The target is a sorting nexin-17/31 FERM domain-containing protein from Spiruromorpha.

Target sequence: MVRVMDGYNKIVFPHCGCGNRKDGDVILEVGFSQLVIRACDYEGNLQEEELVFDWTDILEYKVVDNGATFSFEYARSQKKPKSVKLSTQFAVYMNFCFSRILEERERRAGMNFLKQNC

Starting nanobody, numbered sequentially like the target: EVKLVESGGGLVQPGGSLRLSCAASGSTSIFQEMGWYRQTPGKQRDLVADIMVFGTTDYGDSVKGRFTISRDNTKNTVYLQMNSLKPEDTAVYYCYGDLKRNELYWGQGTQVTVSS

Computed backbone of the complex, before any changes:
């Protein structure tokens, strides 16, 4: 079940499959400031493993496998980019959320640029 | 204090195998990414392999098919199985970890020497 959490704009996507992970699922947290992927077991209990991404590192994102997979590519310092693939029924909505947040971040960056040039 | 400690280096004949280990201590958090770089004198460090917390791997072109990276998240430890070793694999191997986006730690290095 998708839910909106505190902190405005934070959207939580439970029980995604992730890449080669075999010991459970992951939870994708889509926030305005950052993306977080947290490990959980197949019952949804949180585990310690997490990945944290800054939006400025996101190079590309898309829905693949006929709507069953959400994929995004991220930059790494002095390394080849890597992709994250999430198996989920919510792939299309994830794609929409990424687009909405990146659009809002671009809008706010334009406002900051104007302030610096005044 | 977060520390990365390598072990398993040494001298081996061409065609031989070695297994490197790197254990993290001083952290209650699990590293997002762990891996290995290597460096020969006078050259920059080259990526050997890295592995993300959820198991996605990447390898340098010269070691693909011969080296295998793995990790044990419960021990916050990364391993590098090096097979079919060649003299050009001779280098100091450095463990590296990214604990949380761009919070990078490096080990002190362990020497691997492949002598014909």
């Amino acid at each position: 079940m998708v839910r909106v959490m505190d902190g405005y704009n934070k959207i939580v996507f439970p029980h995604c499959g992730c890449g080669n992970r075999k010991d459970g699922d992951v939870i994708l947290e889509v926030g305005f400031s950052q993306l977080v992927i947290r490990a959980c077991d197949y019952e949804g209990n949180l585990q310690e493993e997490e990945l944290v991404f800054d939006w400025t590192d996101i190079l590309e994102y898309k829905v693949v496998d006929n709507g069953a997979t959400f994929s995004f590519e991220y930059a790494r310092s002095q390394k080849k980019p890597k992709s994250v693939k999430l198996s989920t029924q919510f792939a299309v909505y994830m794609n929409f959320c990424f687009s909405r947040i990146l659009e809002e971040r671009e809008r706010r960056a334009g406002m900051n640029f104007l302030k610096q040039n005044c | 204090e977060v520390k990365l400690v390598e072990s398993g280096g040494g001298l081996v004949q061409p065609g031989g195998s070695l297994r490197l280990s790197c254990a993290a201590s001083g952290s209650t958090s699990i590293f997002q990414e762990m891996g290995w770089y290597r460096q020969t004198p006078g050259k920059q460090r080259d990526l050997v392999a890295d592995i993300m917390v959820f198991g996605t791997t990447d390898y340098g072109d010269s070691v693909k098919g011969r080296f295998t990276i793995s990790r044990d998240n419960t021990k916050n430890t990364v391993y590098l199985q090096m097979n079919s070793l060649k003299p050009e694999d001779t280098a100091v191997y450095y463990c590296y970890g990214d604990l949380k986006r761009n919070e990078l730690y490096w080990g002190q290095g362990t020497q691997v020497t492949v002598s014909s």

All structures and outcomes here are computed predictions, and none has been confirmed by experiment.

The first step mutates the binder's Ile30 to Asp and Glu33 to Asp, both in CDR1. Ile30 rests against the target's Glu48 and Glu49, while Glu33 forms salt bridges with its Arg76 and Lys79. Computed binding goes down, so the starting design remains the running best. Asp30 has no steady contact, perhaps because it brings negative charge to an acidic patch. The shorter Asp33 keeps Arg76 but trades Lys79 for Lys82.

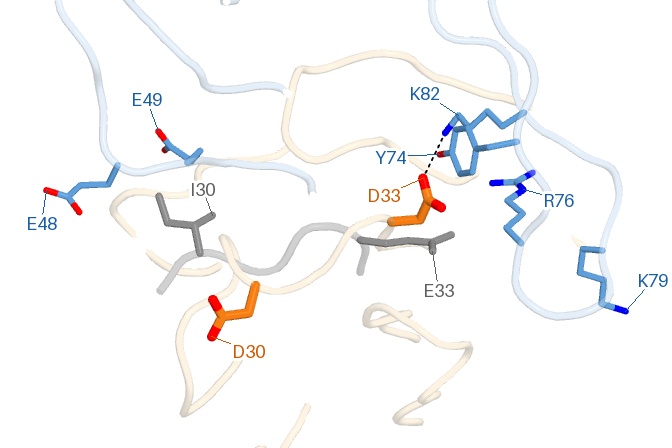
Ile30 to Asp and Glu33 to Asp near target Glu48, Glu49, Arg76, Lys79 and Lys82, with old side chains gray, new ones orange and target residues blue. These views use one predicted model apiece and draw its polar contacts as dashes; some don't hold up in repeat predictions, and the text doesn't count them.

Next come Glu33 to Gln and, in CDR2, Asp50 to Gln. Both acids pair with the target's Arg76 and Lys79, and Asp50 also reaches its Lys82. Computed binding falls sharply. The variant cannot be placed reliably on the target. Glutamine can hydrogen bond but carries no charge, so this basic cluster probably needs at least one acidic partner.

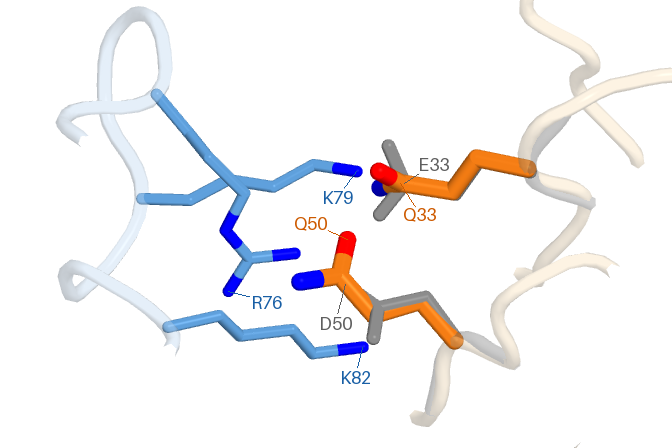
Glu33 to Gln and Asp50 to Gln, laid onto the earlier pose beside target Arg76, Lys79 and Lys82.

The third step combines Phe54 to Lys in CDR2 with Tyr96 to Glu in CDR3. Phe54 nestles among target residues including Val26, Ile37, Ala39 and Leu51, and Tyr96 hydrogen bonds to the target's Lys79. The result is a large drop in computed binding, with no dependable pose. Putting a charge in a largely hydrophobic pocket is a likely cause, though losing the tyrosine may also matter.

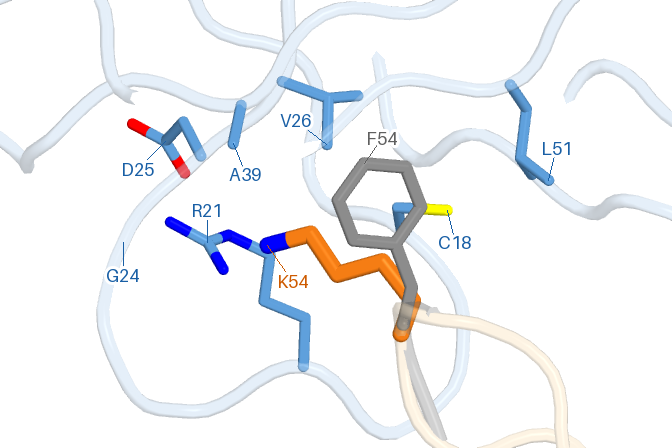
Phe54 to Lys, laid onto the earlier pose among target Cys18, Arg21, Val26, Ala39 and Leu51.

Phe54 to Lys is then paired with Thr56 to Val. Close to the pocket that holds Phe54, Thr56 lies against the target's Lys82 and makes a backbone hydrogen bond to it. Computed binding again goes far down, and the complex is uncertain. Tyr96 is intact this time, which strengthens the suspicion that lysine does not suit the pocket.

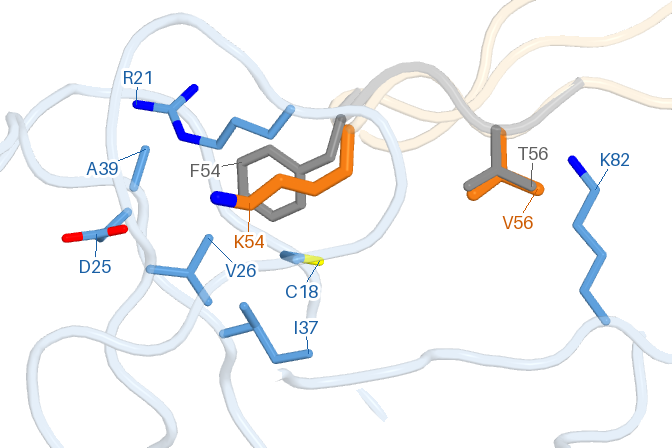
Phe54 to Lys and Thr56 to Val, laid onto the earlier pose near target Val26, Ile37, Ala39 and Lys82.

The fifth step makes Asp50 to Tyr, Tyr59 to Phe and Lys100 to Tyr. Asp50 pairs with the basic cluster, while Tyr59 and Lys100 only graze the target's Lys80 and Glu50, respectively. Computed binding holds about level, and the starting design stays. Tyr50 hydrogen bonds to the target's Arg76, Tyr100 meets its Val52, and Phe59 has no steady partner. The charge at position 50 thus seems dispensable here, with Glu33 still present and new contacts perhaps compensating.

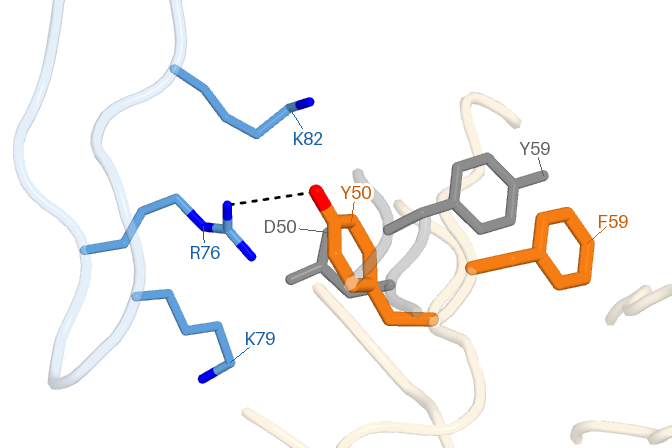
Asp50 to Tyr and Tyr59 to Phe, with target Arg76, Lys79 and Lys82.

Now the mutations are Ser29 to Pro in CDR1 and Thr56 to Ser in CDR2. Ser29 has no steady target contact, and Thr56 sits against the target's Lys82. Computed binding goes up, making this the running best. Pro29 brushes the target's Glu48, Ser56 hydrogen bonds to Lys82, and the binder's Thr57 gains a backbone hydrogen bond to that lysine. Proline may stiffen its loop, or the smaller serine may help CDR2 settle, but the two effects cannot be separated.

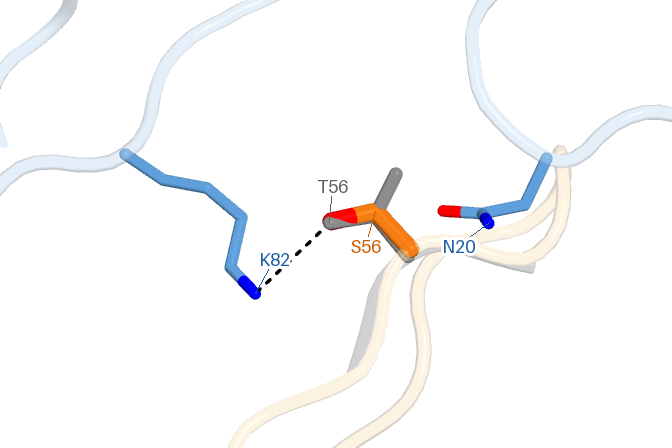
Thr56 to Ser, with target Asn20 and Lys82.

On this new background, CDR2 receives Met52 to Thr and Asp58 to Ser. Met52 touches the target's Leu51 and Lys82, and Asp58 forms a salt bridge with its Arg76. Computed binding rises again, and both mutations are carried forward. Thr52 keeps the same partners, while Ser58 holds Arg76 by a hydrogen bond. The binder's Glu33 gains a salt bridge to Lys82 and its Leu47 meets Lys79, although the hydrogen bonds gained in the previous step go. Smaller side chains may let the surfaces fit more closely.

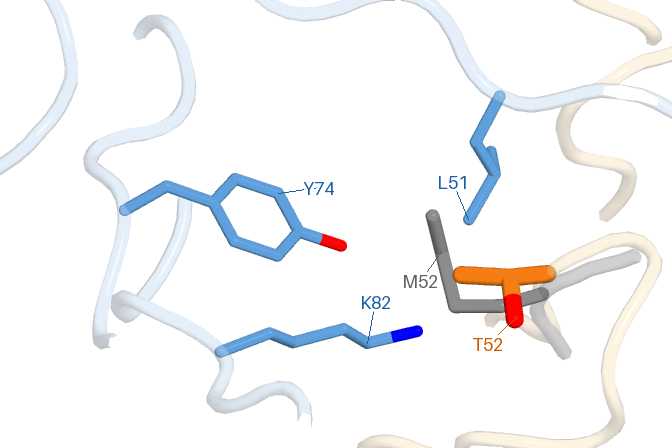
Met52 to Thr, with target Leu51, Tyr74 and Lys82.

The eighth step tries Gln32 to Met in CDR1 and Leu104 to Val in CDR3. Gln32 lies against the target's Glu50 and Leu51 and hydrogen bonds to the backbone of its Val52, whereas Leu104 has no lasting contact. There is little change in computed binding, and neither mutation is kept. Met32 rests on Leu51 and Val52, and Val104 stays clear of the target. Hydrophobic contact appears to make up for the lost hydrogen bond.

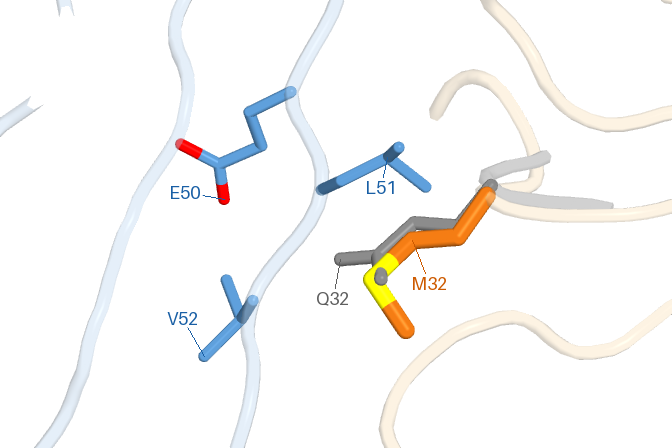
Gln32 to Met, with target Glu50, Leu51 and Val52.

Thr52 to Met, Ser56 to Gln and Glu103 to Val follow. Thr52 touches the target's Leu51 and Lys82, Ser56 makes a backbone hydrogen bond to Lys82, and Glu103 has no steady partner. Computed binding declines. Met52 additionally reaches the target's Tyr74, Gln56 leans on Lys82, and Val103 remains unengaged. The binder's Glu33 loses its salt bridge to Lys82, so the added bulk may be crowding that lysine.

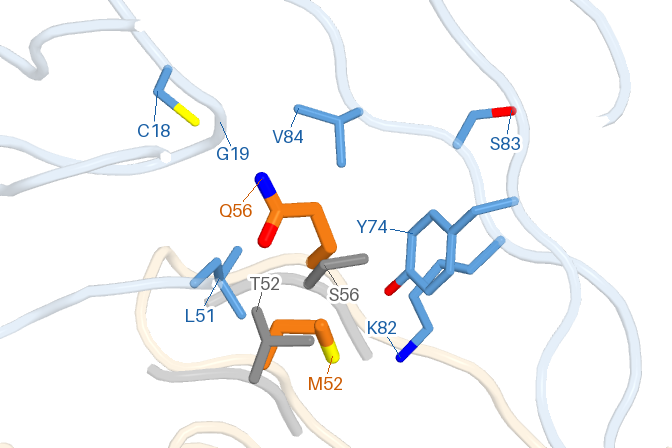
Thr52 to Met and Ser56 to Gln, with target Leu51, Tyr74, Lys82 and Ser83.

In the tenth step, Gln32 to Met joins Asp98 to Glu and Arg101 to Lys, both in CDR3. Gln32 lies along the target's Glu50 to Val52, Asp98 has no steady contact, and Arg101 pairs with the target's Asp54. Computed binding goes up, and all three enter the running best. Met32 again rests on Leu51 and Val52, Glu98 finds no partner, and Lys101 bridges to both Asp54 and Asp57. Since Met32 made little difference in its earlier pairing, the lysine is a plausible contributor, though it is not isolated.

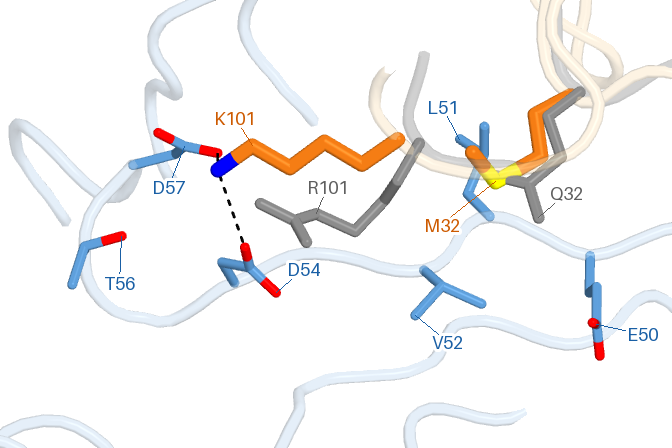
Gln32 to Met and Arg101 to Lys, with target Leu51, Val52, Asp54 and Asp57.

The next pair is Ile51 to Phe in CDR2 and Tyr96 to Arg. Ile51 just brushes the target's Lys82, and Tyr96 hydrogen bonds to its Lys79. Computed binding drops steeply, and no reliable arrangement emerges. Arginine would be expected to repel Lys79, and a bulky ring at position 51 could disturb the base of the loop.

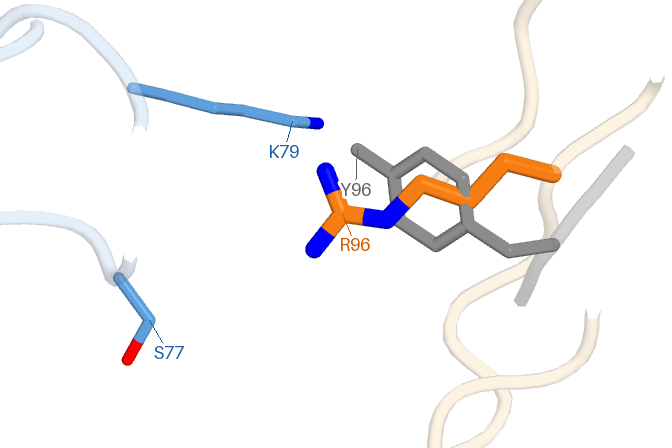
Tyr96 to Arg, with target Ser77 and Lys79.

Glu33 to Pro, Asp50 to Gly and Phe54 to Ala are tested together. The two acids engage the target's Arg76, Lys79 and Lys82, while Phe54 fills the pocket and shares a backbone hydrogen bond with its Arg21. Computed binding goes far down, leaving the pose undetermined. Removing both the charge pairing and the ring probably leaves too little to hold the nanobody in place.

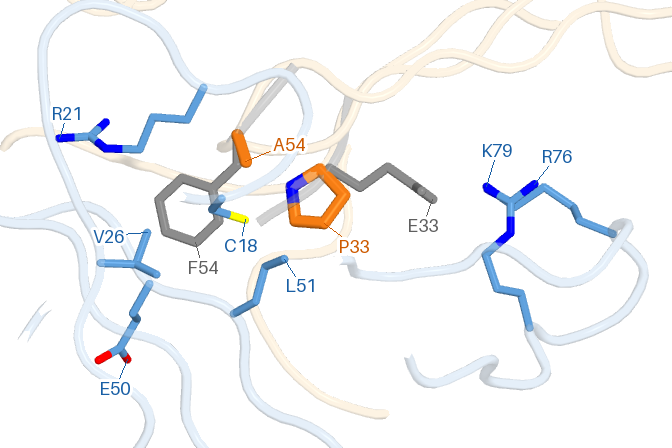
Glu33 to Pro and Phe54 to Ala, laid onto the earlier pose near target Arg21, Val26, Leu51, Arg76 and Lys79.

The thirteenth step brings Val53 to His, Thr57 to Leu and Lys101 to Tyr. Val53 sits against the target's Glu49 and Leu51, Thr57 grazes its Lys82, and Lys101 pairs with its Asp54 and Asp57. A large fall in computed binding follows, without a trustworthy pose. Histidine may fit poorly beside the pocket, and tyrosine cannot form the lysine's salt bridges.

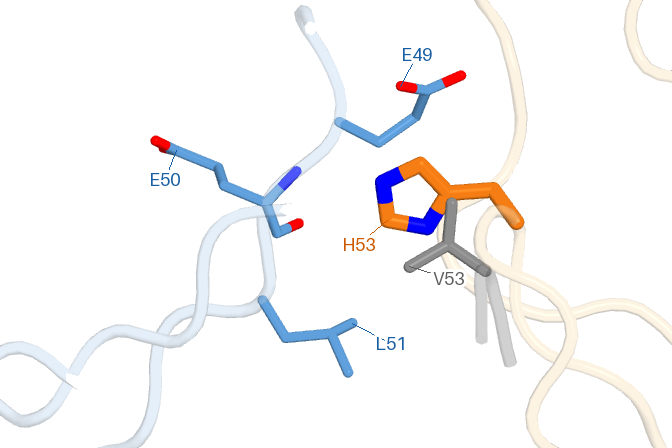
Val53 to His, with target Glu49, Glu50 and Leu51.

Then come Thr57 to Trp and Tyr96 to Met. Thr57 has only slight contact with the target's Lys82, and Tyr96 offers its hydroxyl to the target's Lys79. Computed binding is much lower. Trp57 reaches the target's Asn20, but Met96 merely skims Lys79, and the binder's Leu47 and Asp50 both lose that lysine. The tyrosine may help position Lys79 for these other partners, although the tryptophan could also shift the interface.

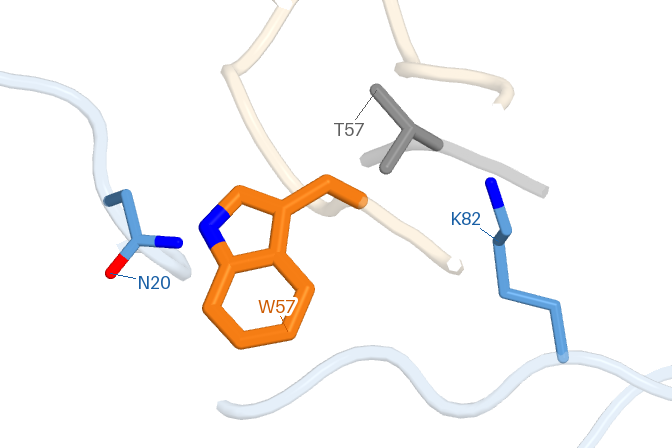
Thr57 to Trp, with target Asn20 and Lys82.

Thr52 to Met and Ser56 to Thr restore two starting residues. Thr52 touches the target's Leu51 and Lys82, and Ser56 bonds to Lys82 through the backbone. Computed binding goes down by a large margin. Met52 adds contact with the target's Tyr74 and Thr56 lies against Lys82, while the binder's Leu47 loses the target's Lys79. These contacts do not explain so large a drop, but the direction matches the ninth step, which also enlarged both positions.

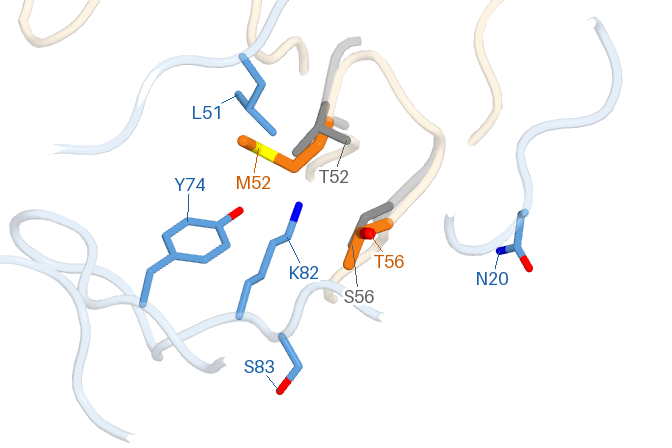
Thr52 to Met and Ser56 to Thr, with target Asn20, Leu51, Tyr74 and Lys82.

The sixteenth step makes Ser56 to Phe, Ser58 to Gln and Tyr96 to Ser. The old residues hydrogen bond to the target's Lys82, Arg76 and Lys79, respectively. Computed binding falls a long way. Phe56 reaches the target's Cys18, Ile37, Leu51 and Val84, Gln58 turns toward its Lys80, Pro81 and Lys82, and Ser96 has no steady contact. The binder's Phe54 also loses its backbone bond to the target's Arg21. The new ring may displace the loop, so added hydrophobic contact need not help.

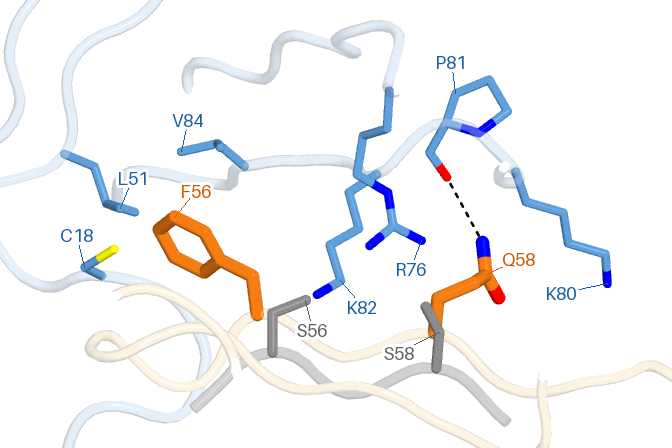
Ser56 to Phe and Ser58 to Gln, with target Cys18, Leu51, Arg76, Lys80, Lys82 and Val84.

Ser58 to Asn is next combined with Lys101 to Pro. Ser58 hydrogen bonds to the target's Arg76, and Lys101 forms salt bridges with its Asp54 and Asp57. Here computed binding goes down. Asn58 only skirts Arg76, Lys80 and Lys82, and Pro101 rests on the target's Val52. That nonpolar contact seems a poor exchange for the lost polar ones.

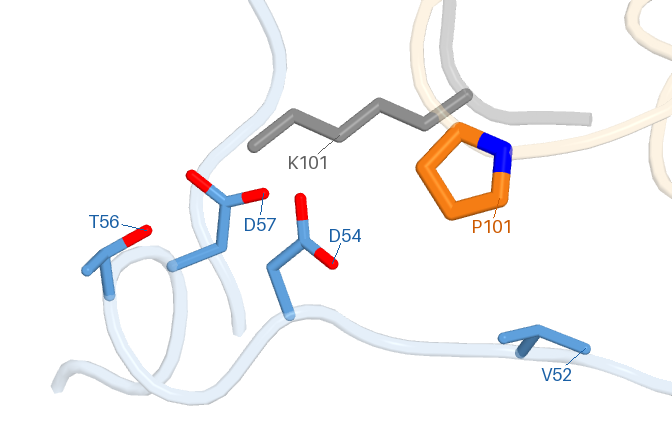
Lys101 to Pro, with target Val52, Asp54, Thr56 and Asp57.

Another step introduces Ile30 to Tyr and Ser58 to Tyr. Ile30 lies on the target's Glu48 and Glu49, and Ser58 bonds to its Arg76. Computed binding decreases greatly. Tyr30 keeps the same neighbors, but Tyr58 leaves Arg76 for the target's Lys80, which loses its salt bridge with the binder's Asp61. Bulk at position 58 may disrupt this polar network, though Tyr30 could share responsibility.

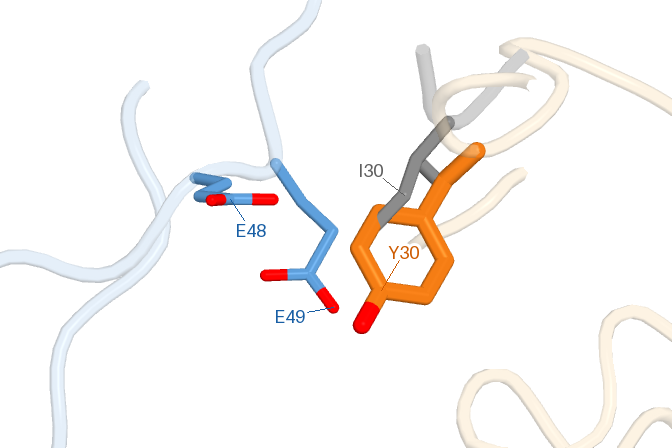
Ile30 to Tyr, with target Glu48 and Glu49.

CDR2 then takes Thr52 to Ser, Phe54 to Arg and Ser56 to Val. Thr52 touches the target's Leu51 and Lys82, Phe54 occupies the pocket, and Ser56 makes its backbone bond to Lys82. Computed binding plunges, and the nanobody has no well-defined placement. As with lysine, a charged side chain probably cannot stand in for the ring at position 54.

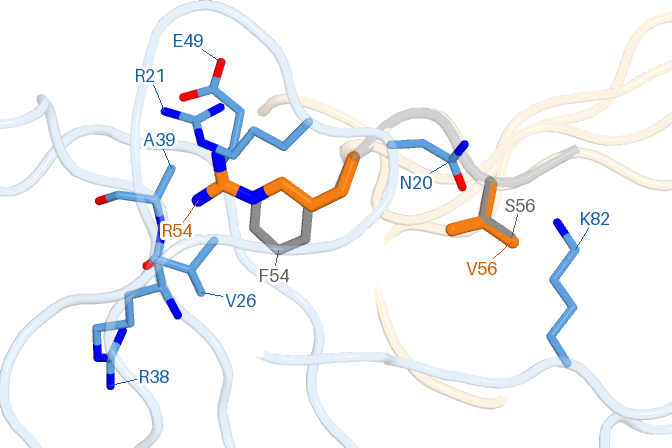
Phe54 to Arg and Ser56 to Val, laid onto the earlier pose near target Arg21, Val26, Ala39, Glu49 and Lys82.

The best design overall comes from the tenth step, with computed binding far above that of the start and a confidently predicted interface. It carries Ser29 to Pro, Gln32 to Met, Met52 to Thr, Thr56 to Ser, Asp58 to Ser, Asp98 to Glu and Arg101 to Lys.

Final sequence: EVKLVESGGGLVQPGGSLRLSCAASGSTPIFMEMGWYRQTPGKQRDLVADITVFGSTSYGDSVKGRFTISRDNTKNTVYLQMNSLKPEDTAVYYCYGELKKNELYWGQGTQVTVSS

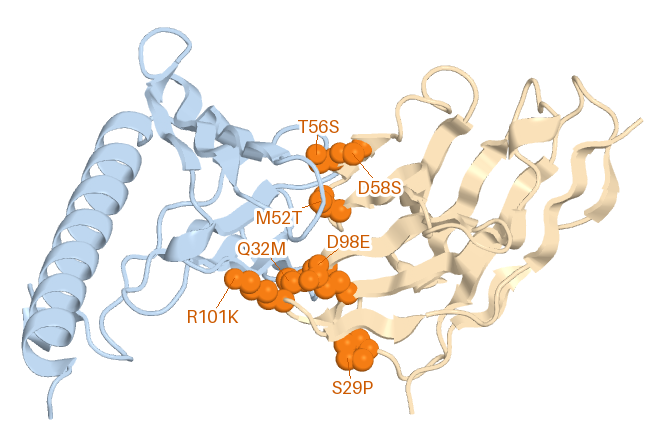
The final complex, with the target pale blue, the binder pale orange and the side chains that differ from the start as orange spheres.

The predictions favor a binder with an aromatic ring at position 54, filling the target's pocket around Val26, Ile37, Ala39 and Leu51. Ile30, Val53 and either Met or Gln at 32 cover the adjoining stretch from target Glu48 to Val52. The target's Arg76, Lys79 and Lys82 are best met by Glu33 and Asp50, although tyrosine can be tolerated at 50, with Tyr96 hydrogen bonding to Lys79. The target's Asp54 and Asp57 suit a positive side chain at 101, lysine in the best design.

Small hydroxyl side chains are favored at binder positions 52, 56 and 58. Because the mutations came in groups, the cautions are inferences: avoid charge at 54, removing both acids at 33 and 50, replacing Tyr96, losing the positive charge at 101, and adding bulk at 52 or from 56 to 58.